Editing a minibinder against precorrin-2 dehydrogenase

The target is precorrin-2 dehydrogenase from Alphaproteobacteria.

Target sequence: MFPVSLDLDRLTVAVAGSGAAARQRIRLLTEAGAGDFDVYAPDADAEMVEAAGARLVRRLPEDSDLGALDVLFIADLAEADEKRLAAAARSRKVLVNTEDVRPLCDFHVPAMVRRGDLLLAISTGGASPGLARRLKAHLGQEFGEEWADHINEIASARTRWREEGVPLPELGKRTNALIDEKGWLS

Starting binder sequence: GLEERLRELEAENAALARERKGLWAQMKPVLQEIQALKRGGPSPEDEERIRELKGIKAALLRELFRVYKARNPVREQLIEVRAAIAAQ

Structure prediction before any mutation:
């Protein structure tokens, strides 16, 4: 597996599905900062209507919808629909993740701890979902919500130092000193 | 004709897509500020700011709902017109 962070502001993403796993994908995307995407849910119940909001499209994607995408999440559809949509998306070079159907996945979403711009991702290559959950909990306790402010403070200091003309090797030294002074990694 | 109708629908679809993208760009900092103010137990002044931001959020959500709903029938008409052209 090759890990990457997708910039959802620069990519066109969609979710196709009507159930709990599809709703989880909507939450995952919104937690990552996504706003602008469609949710294709032909049989949307009240919970899906609430989760999708304005994004709701009460049908599956058509070929022209798929051609506009970079990434498609598929969940909670009949097996035949999942296979058909994955094949149609892949033929258009769309990256596909089909919930719980590994052969229909071009990428995987790891366990994550998010603290503002700080992102910690955990993958065991599928060897131990239990270990991944435990590591997520441990890292979440170690890196609390204050880390959103810590990363911002470092970014602000680095901006000031660059404006002052501080060379790259000294930027690294100053960053280390700031972290040590604050005790953030002690 | 069908070709002129296609161009009109494509232009309308693109304009609505640009509008919804712009609305989400306005929404993002509003959501970020609400979340930041809620960290660490907001003061009474922070609570007033949160209330103000929720009003802005609500207005943006109404506009987003309008734009998404306006775009859906345009997309359906595009599917129909494209199918009609392919059948010629």
């Amino acid at each position: 597996m090759f890990p990457v962070s997708l910039d959802l502001d620069r990519l066109t993403v969609a979710v196709a599905g009507s159930g709990a796993a599809a709703r989880q994908r909507i939450r995952l995307l919104t937690e990552a900062g996504a706003g602008d995407f469609d949710v294709y849910a032909p049989d949307a119940d009240a919970e899906m209507v609430e989760a999708a909001g304005a994004r709701l499209v009460r049908r599956l994607p058509e070929d022209s919808d798929l051609g506009a995408l970079d990434v498609l999440f598929i969940a909670d559809l009949a097996e035949a629909d999942e296979k058909r949509l994955a094949a149609a998306a892949r033929s258009r070079k769309v990256l596909v993740n089909t919930e719980d159907v590994r052969p229909l996945c071009d990428f995987h979403v790891p366990a994550m701890v998010r603290r503002g711009d700080l992102l910690l991702a955990i993958s065991t290559g599928g060897a131990s979902p239990g270990l991944a959950r435990r590591l997520k909990a441990h890292l979440g306790q170690e890196f609390g919500e204050e880390w959103a402010d810590h990363i911002n403070e470092i970014a602000s200091a680095r901006t000031r130092w660059r404006e002052e003309g501080v060379p790259l090797p000294e930027l690294g030294k100053r960053t280390n000193a700031l972290i040590d002074e604050k005790g953030w990694l002690s | 004709g069908l070709e002129e109708r296609l161009r009109e629908l494509e232009a309308e679809n693109a304009a609505l897509a640009r509008e919804r993208k712009g609305l989400w760009a306005q929404m993002k900092p509003v959501l970020q500020e609400i979340q930041a103010l809620k960290r660490g137990g907001p003061s009474p002044e922070d609570e007033e700011r949160i209330r103000e931001l929720k009003g802005i959020k609500a207005a943006l959500l109404r506009e987003l709902f309008r734009v998404y709903k306006a775009r859906n029938p345009v997309r359906e008409q595009l599917i129909e017109v494209r199918a009609a052209i392919a059948a010629q």

All structures and binding effects here are computed, and it would take experiments to confirm them.

True or false: relative to the starting binder, our first baseline, R20K+F65D+R82M would favor binding to the target?

Result: False; it is predicted to disfavor binding strongly. On the binder's first helix, K20 keeps the salt bridges that arginine makes with target D36 and D38. On the second, M82 rests against target S64, which R82 only grazes, while D65 gives up the phenylalanine's packing against target A54. Adding a carboxylate near an acidic surface may be costly, but the three effects cannot be separated.

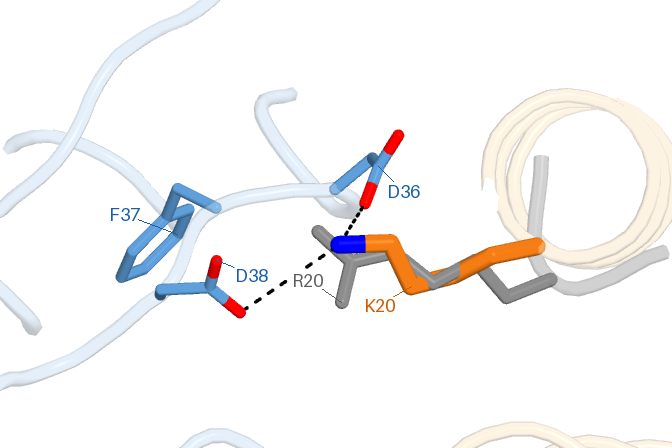
R20K beside target D36, F37 and D38, with the old side chain in gray, the new one in orange and target residues in blue. Throughout, dashed lines are the polar contacts of just the one model drawn; some don't hold up in repeat predictions, and the text doesn't count them.

Is complex formation favored or disfavored by F65V?

Result: Disfavored, according to the prediction. The binder's F65 lies against target A54, and the shorter valine hardly reaches it. Both side chains are hydrophobic, so in this baseline the cost probably comes from the lost reach.

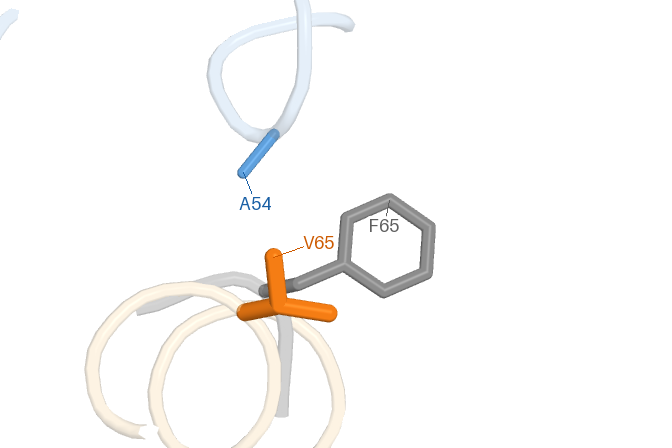
F65V beside target A54.

After R20Y+K28H+I79M, does binding to the target go down?

Result: Yes, predicted binding falls sharply. In the baseline, binder R20 pairs with target D36 and D38, binder K28 pairs with target D9, and binder I79 leans on target E62. The variant cannot be placed reliably, so its contacts are unknown. Tyrosine is neutral and histidine mostly so, which suggests that those aspartates lose their positive partners.

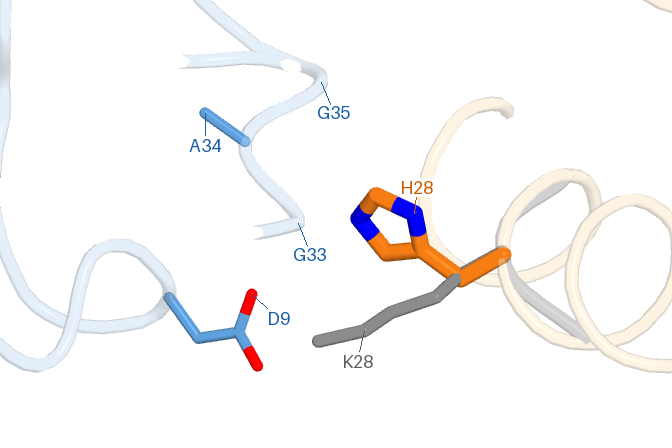
K28H overlaid on the baseline pose, with target D9, G33, A34 and G35.

Any binding penalty from W24Q?

Result: Yes, a large predicted penalty. The tryptophan, on the binder's first helix, spreads across target loop residues G35, D36 and R55. With glutamine there, no dependable binding arrangement emerges. A small, flexible amide presumably cannot replace the broad, flat surface that the ring offers to these loops.

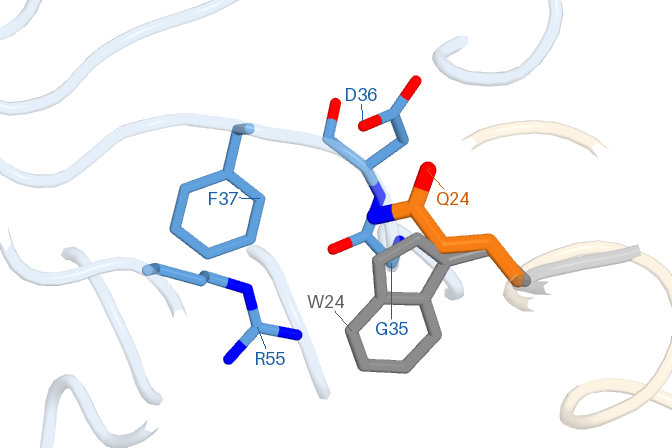
W24Q overlaid on the baseline pose, with target G35, D36, F37 and R55.

True or false: R75K would favor binding over the baseline?

Result: False; computed binding is far worse. From the binder's second helix, R75 forms salt bridges with target D38 and D65 and a hydrogen bond to target Y40, despite lying near the target's positive R59. The lysine variant's position on the target is uncertain. Since the charge is unchanged, what probably matters is arginine's reach and its forked guanidinium group, which can engage several partners at once.

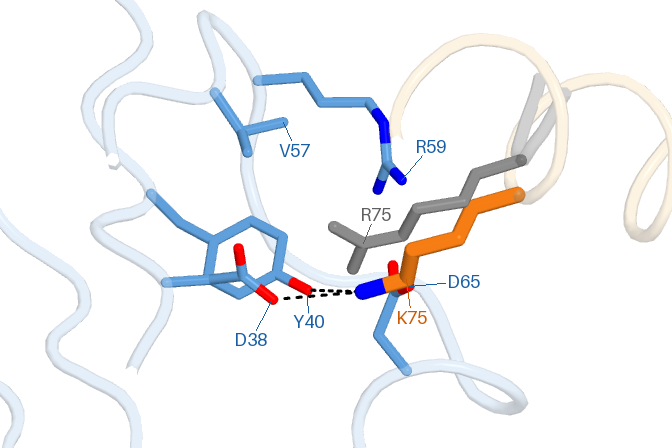
R75K among target D38, Y40, V57, R59 and D65.

Does R39L favor or disfavor formation of the complex?

Result: It strongly disfavors the modelled complex. Binder R39, near the end of the first helix, rests on A148 in a target helix, whereas leucine only brushes target A148 and D149. Elsewhere, binder R71 gains a salt bridge to target D38. Leucine may be too short here, though so modest a change in contacts hardly explains the size of the loss.

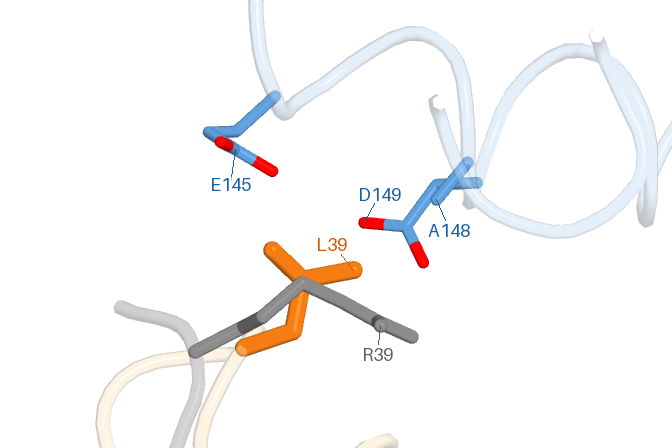
R39L near target E145, A148 and D149.

Does binding drop after R20G+G55E+Y68Q?

Result: Yes, it is predicted to drop. Glycine at binder position 20 removes the salt bridges to target D36 and D38, and may also loosen the helix. Binder Y68 lies against target A54 and R55; glutamine keeps the A54 contact and hydrogen bonds to the backbone of target A54 and L56, but loses the packing against R55. Binder position 55 has no lasting contact either way, and binder K28 gains one with target G33. The new contacts apparently fail to repay the losses.

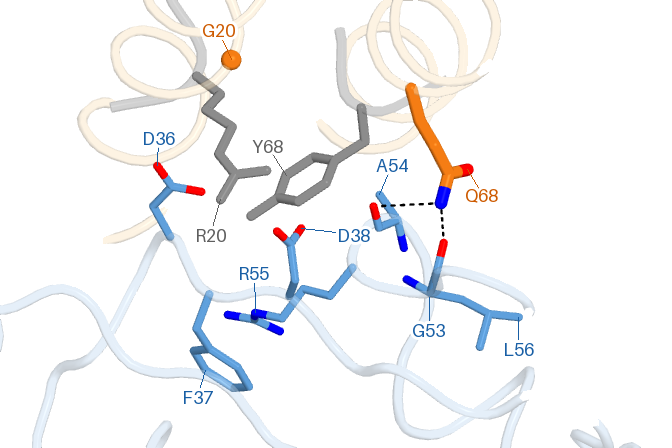
Y68Q and R20G with target D36 to D38 and G53 to L56.

Is there a binding penalty for K21N?

Result: Yes, a heavy one in the prediction. K21, on the binder's first helix, only skims target D36, yet the asparagine variant has no trustworthy placement. That faint contact does not account for the outcome, although lysine's charge may attract the acidic patch from a distance.

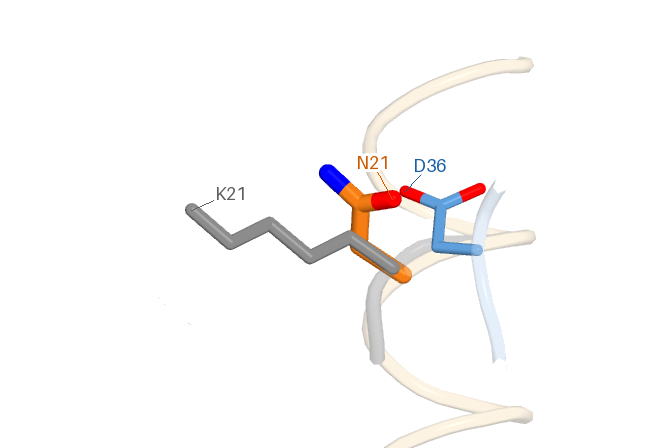
K21N overlaid on the baseline pose, with target D36.

True or false: R39K+Y68M+N72F would help the binder hold the target?

Result: False; binding is expected to be much weaker. In the baseline, binder R39 meets target A148, binder Y68 covers target A54 and R55, and binder N72 just reaches target L56 and V57. How the variant would sit is unresolved. Losing a ring at 68 or crowding one in at 72 could upset the fit, as could shortening residue 39.

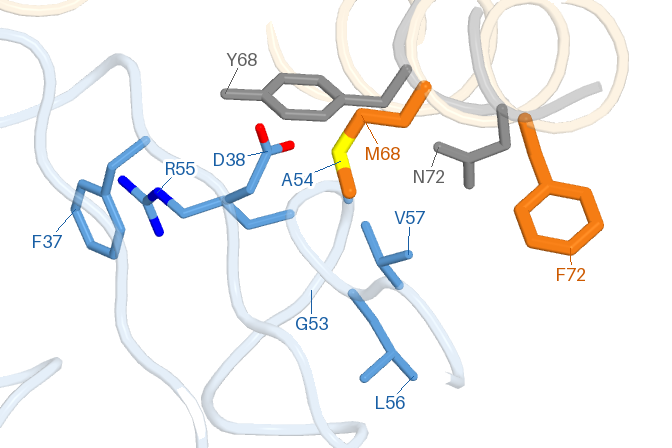
Y68M and N72F overlaid on the baseline pose, with target F37, D38 and G53 to V57.

Is the complex favored or disfavored by E76Y+I79D+R82T?

Result: Disfavored, by a wide computed margin. These edits lie late in the binder's second helix, where E76 pairs with target R59, I79 sits against target E62 and R82 grazes target S64. The variant's contacts cannot be read with confidence. Plausibly, tyrosine forfeits the charge pairing while aspartate is repelled by target E62.

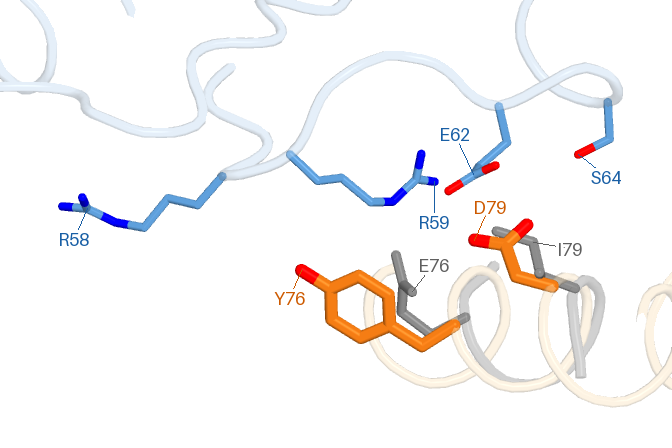
E76Y and I79D with target R58, R59, E62 and S64.

With I79Q alone, does binding go down?

Result: Yes, modelled binding goes down steeply. Glutamine scarcely meets target E62, against which isoleucine fits. Binder E76 also loses its salt bridge to target R59, while binder R71 gains one to target D38. Even glutamate has a nonpolar stem, and isoleucine's packing there may steady the neighboring charge pair.

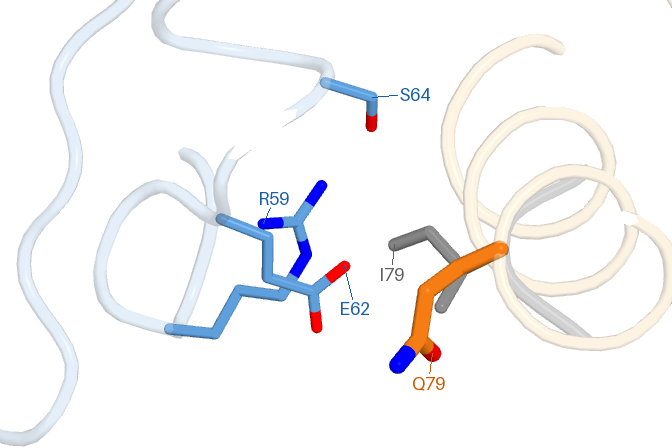
I79Q with target R59, E62 and S64.

Any cost to binding from R71H?

Result: None; it brings a predicted bonus, and this variant becomes the baseline. R71, on the binder's second helix, has only a glancing contact with target D38, and histidine makes no persistent contact, so no new bond at this position explains the gain. One possibility is that it relieves crowding of positive charge around target D38, which binder R20 and R75 already engage.

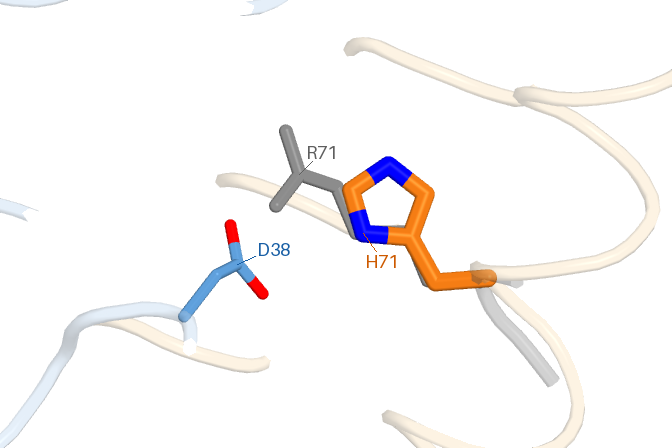
R71H beside target D38.

True or false: on the baseline that now carries R71H, R75L would favor binding?

Result: False; the prediction is far worse, with no convincing bound arrangement. Leucine can supply neither binder R75's salt bridges to target D38 and D65 nor its hydrogen bond to target Y40. Taken with the lysine variant, this suggests that the site needs both the charge and the shape of arginine.

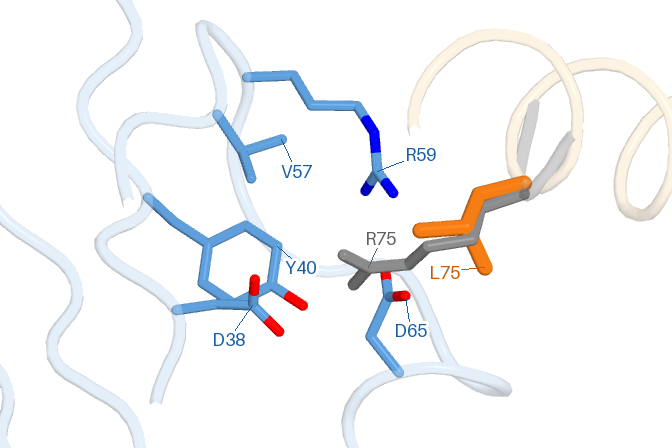
R75L overlaid on the baseline pose, with target D38, Y40, V57, R59 and D65.

Is complex formation favored or disfavored by F65V+K69A+P73A?

Result: Favored in the prediction, and all three edits join R71H in the baseline. Binder F65 rests on target G53 and A54, while valine only brushes A54. Binder positions 69 and 73 have no lasting target contact before or after. Binder R82 gains a hydrogen bond to target S64, but binder R75 loses its bridge to target D65, and binder E76 stops packing against target R59 while still pairing with it.

These contacts do not readily explain a gain. Proline disrupts helices and alanine suits them, so a better formed second helix is a reasonable guess. F65V alone is unfavorable in the starting binder, which points toward the alanines or the changed background, but no variant isolates the cause.

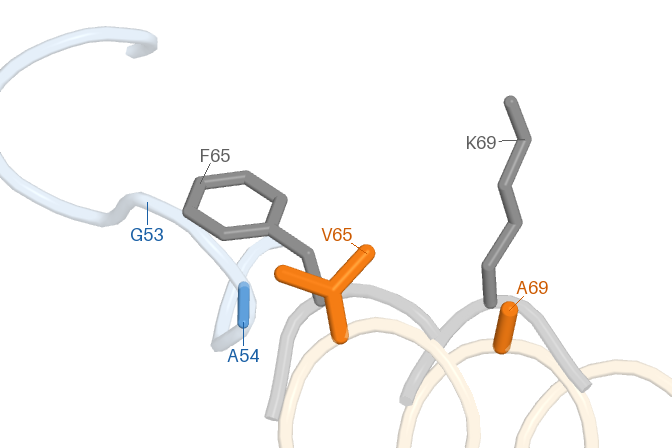
F65V and K69A with target G53 and A54.

After R20L+Y68I+R75W, does binding decline?

Result: Yes, computed binding declines greatly. In the baseline, binder R20 bridges to target D36 and D38, binder Y68 hydrogen bonds to target D36 while covering A54 and R55, and binder R75 engages target D38 and Y40. The variant finds no reliable seat. Its largely hydrophobic replacements would probably leave the target's carboxylates without partners.

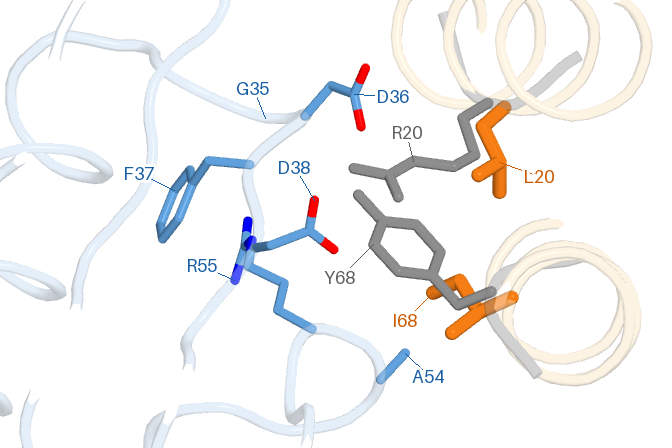
Y68I and R20L overlaid on the baseline pose, with target G35 to D38, A54 and R55.

Does Q35E+A70K+E76D carry any binding penalty?

Result: None to speak of is predicted, and no bonus either, so the baseline stays. Binder positions 35 and 70 make no sustained target contact in either form. Binder D76 keeps the salt bridge that glutamate makes with target R59, suggesting that a shorter acid can serve here.

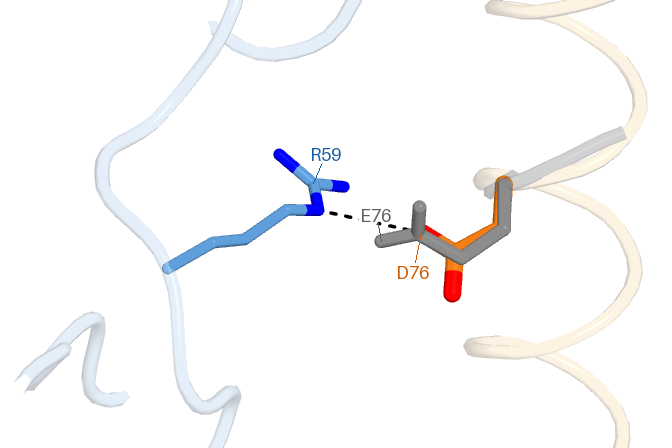
E76D beside target R59.

True or false: relative to the baseline, W24Y+K28R+I79R would favor binding?

Result: False; it is predicted to disfavor binding. Binder Y24 still covers target G35 and D36 and adds a hydrogen bond to the G35 backbone, but loses tryptophan's contact with target R55. Binder R28 keeps the bridge to target D9 and also packs against it. Binder R79 retains packing with target R59 and E62 and forms a salt bridge to E62, but brings like charge close to R59. Binder K21 gains a hydrogen bond to the backbone of target L11. The smaller ring and the repulsion may outweigh these added bonds.

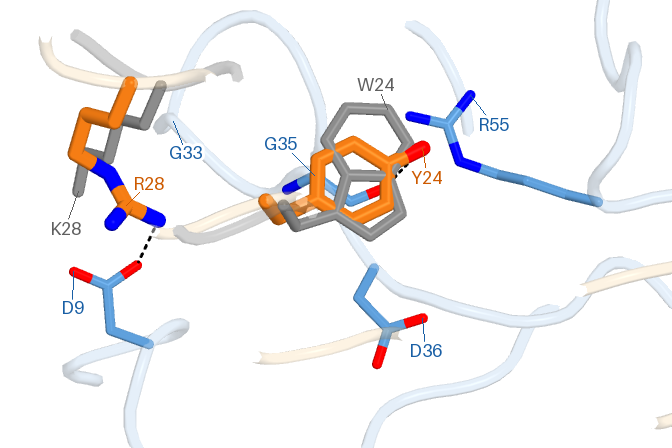
W24Y and K28R with target D9, G33, G35, D36 and R55.

The best design overall carries F65V+K69A+R71H+P73A. It is predicted to bind far better than the starting binder, and its interface is modelled with confidence.

Final binder sequence: GLEERLRELEAENAALARERKGLWAQMKPVLQEIQALKRGGPSPEDEERIRELKGIKAALLRELVRVYAAHNAVREQLIEVRAAIAAQ

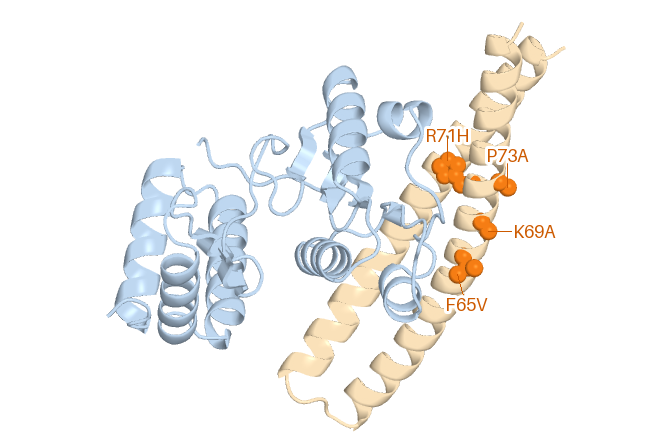
The whole final complex, with the target in pale blue, the binder in pale orange and the side chains that differ from the start as orange spheres.

What, then, does this target want from a binder? On the first helix, the predictions favor positive side chains facing the target's acids: R20 for target D36 and D38, K21 for target D36, and K28 for target D9. Among them belongs a broad aromatic ring, W24, lying across target G35, D36 and R55.

On the second helix, they favor arginine at 75 for target D38 and Y40, and hydrophobic I79 against target R59 and E62. Binder Y68 combines packing on target A54 and R55 with a hydrogen bond to target D36. Either acid at binder position 76 pairs with target R59, and binder R82 adds a hydrogen bond to target S64.

The predictions argue against removing the first helix's positive charges at the interface, including R39, and against shrinking W24, making I79 polar or replacing R75, even with lysine. They favor keeping those residues and adjusting their surroundings, with histidine at 71 and the combination of valine at 65 and alanines at 69 and 73.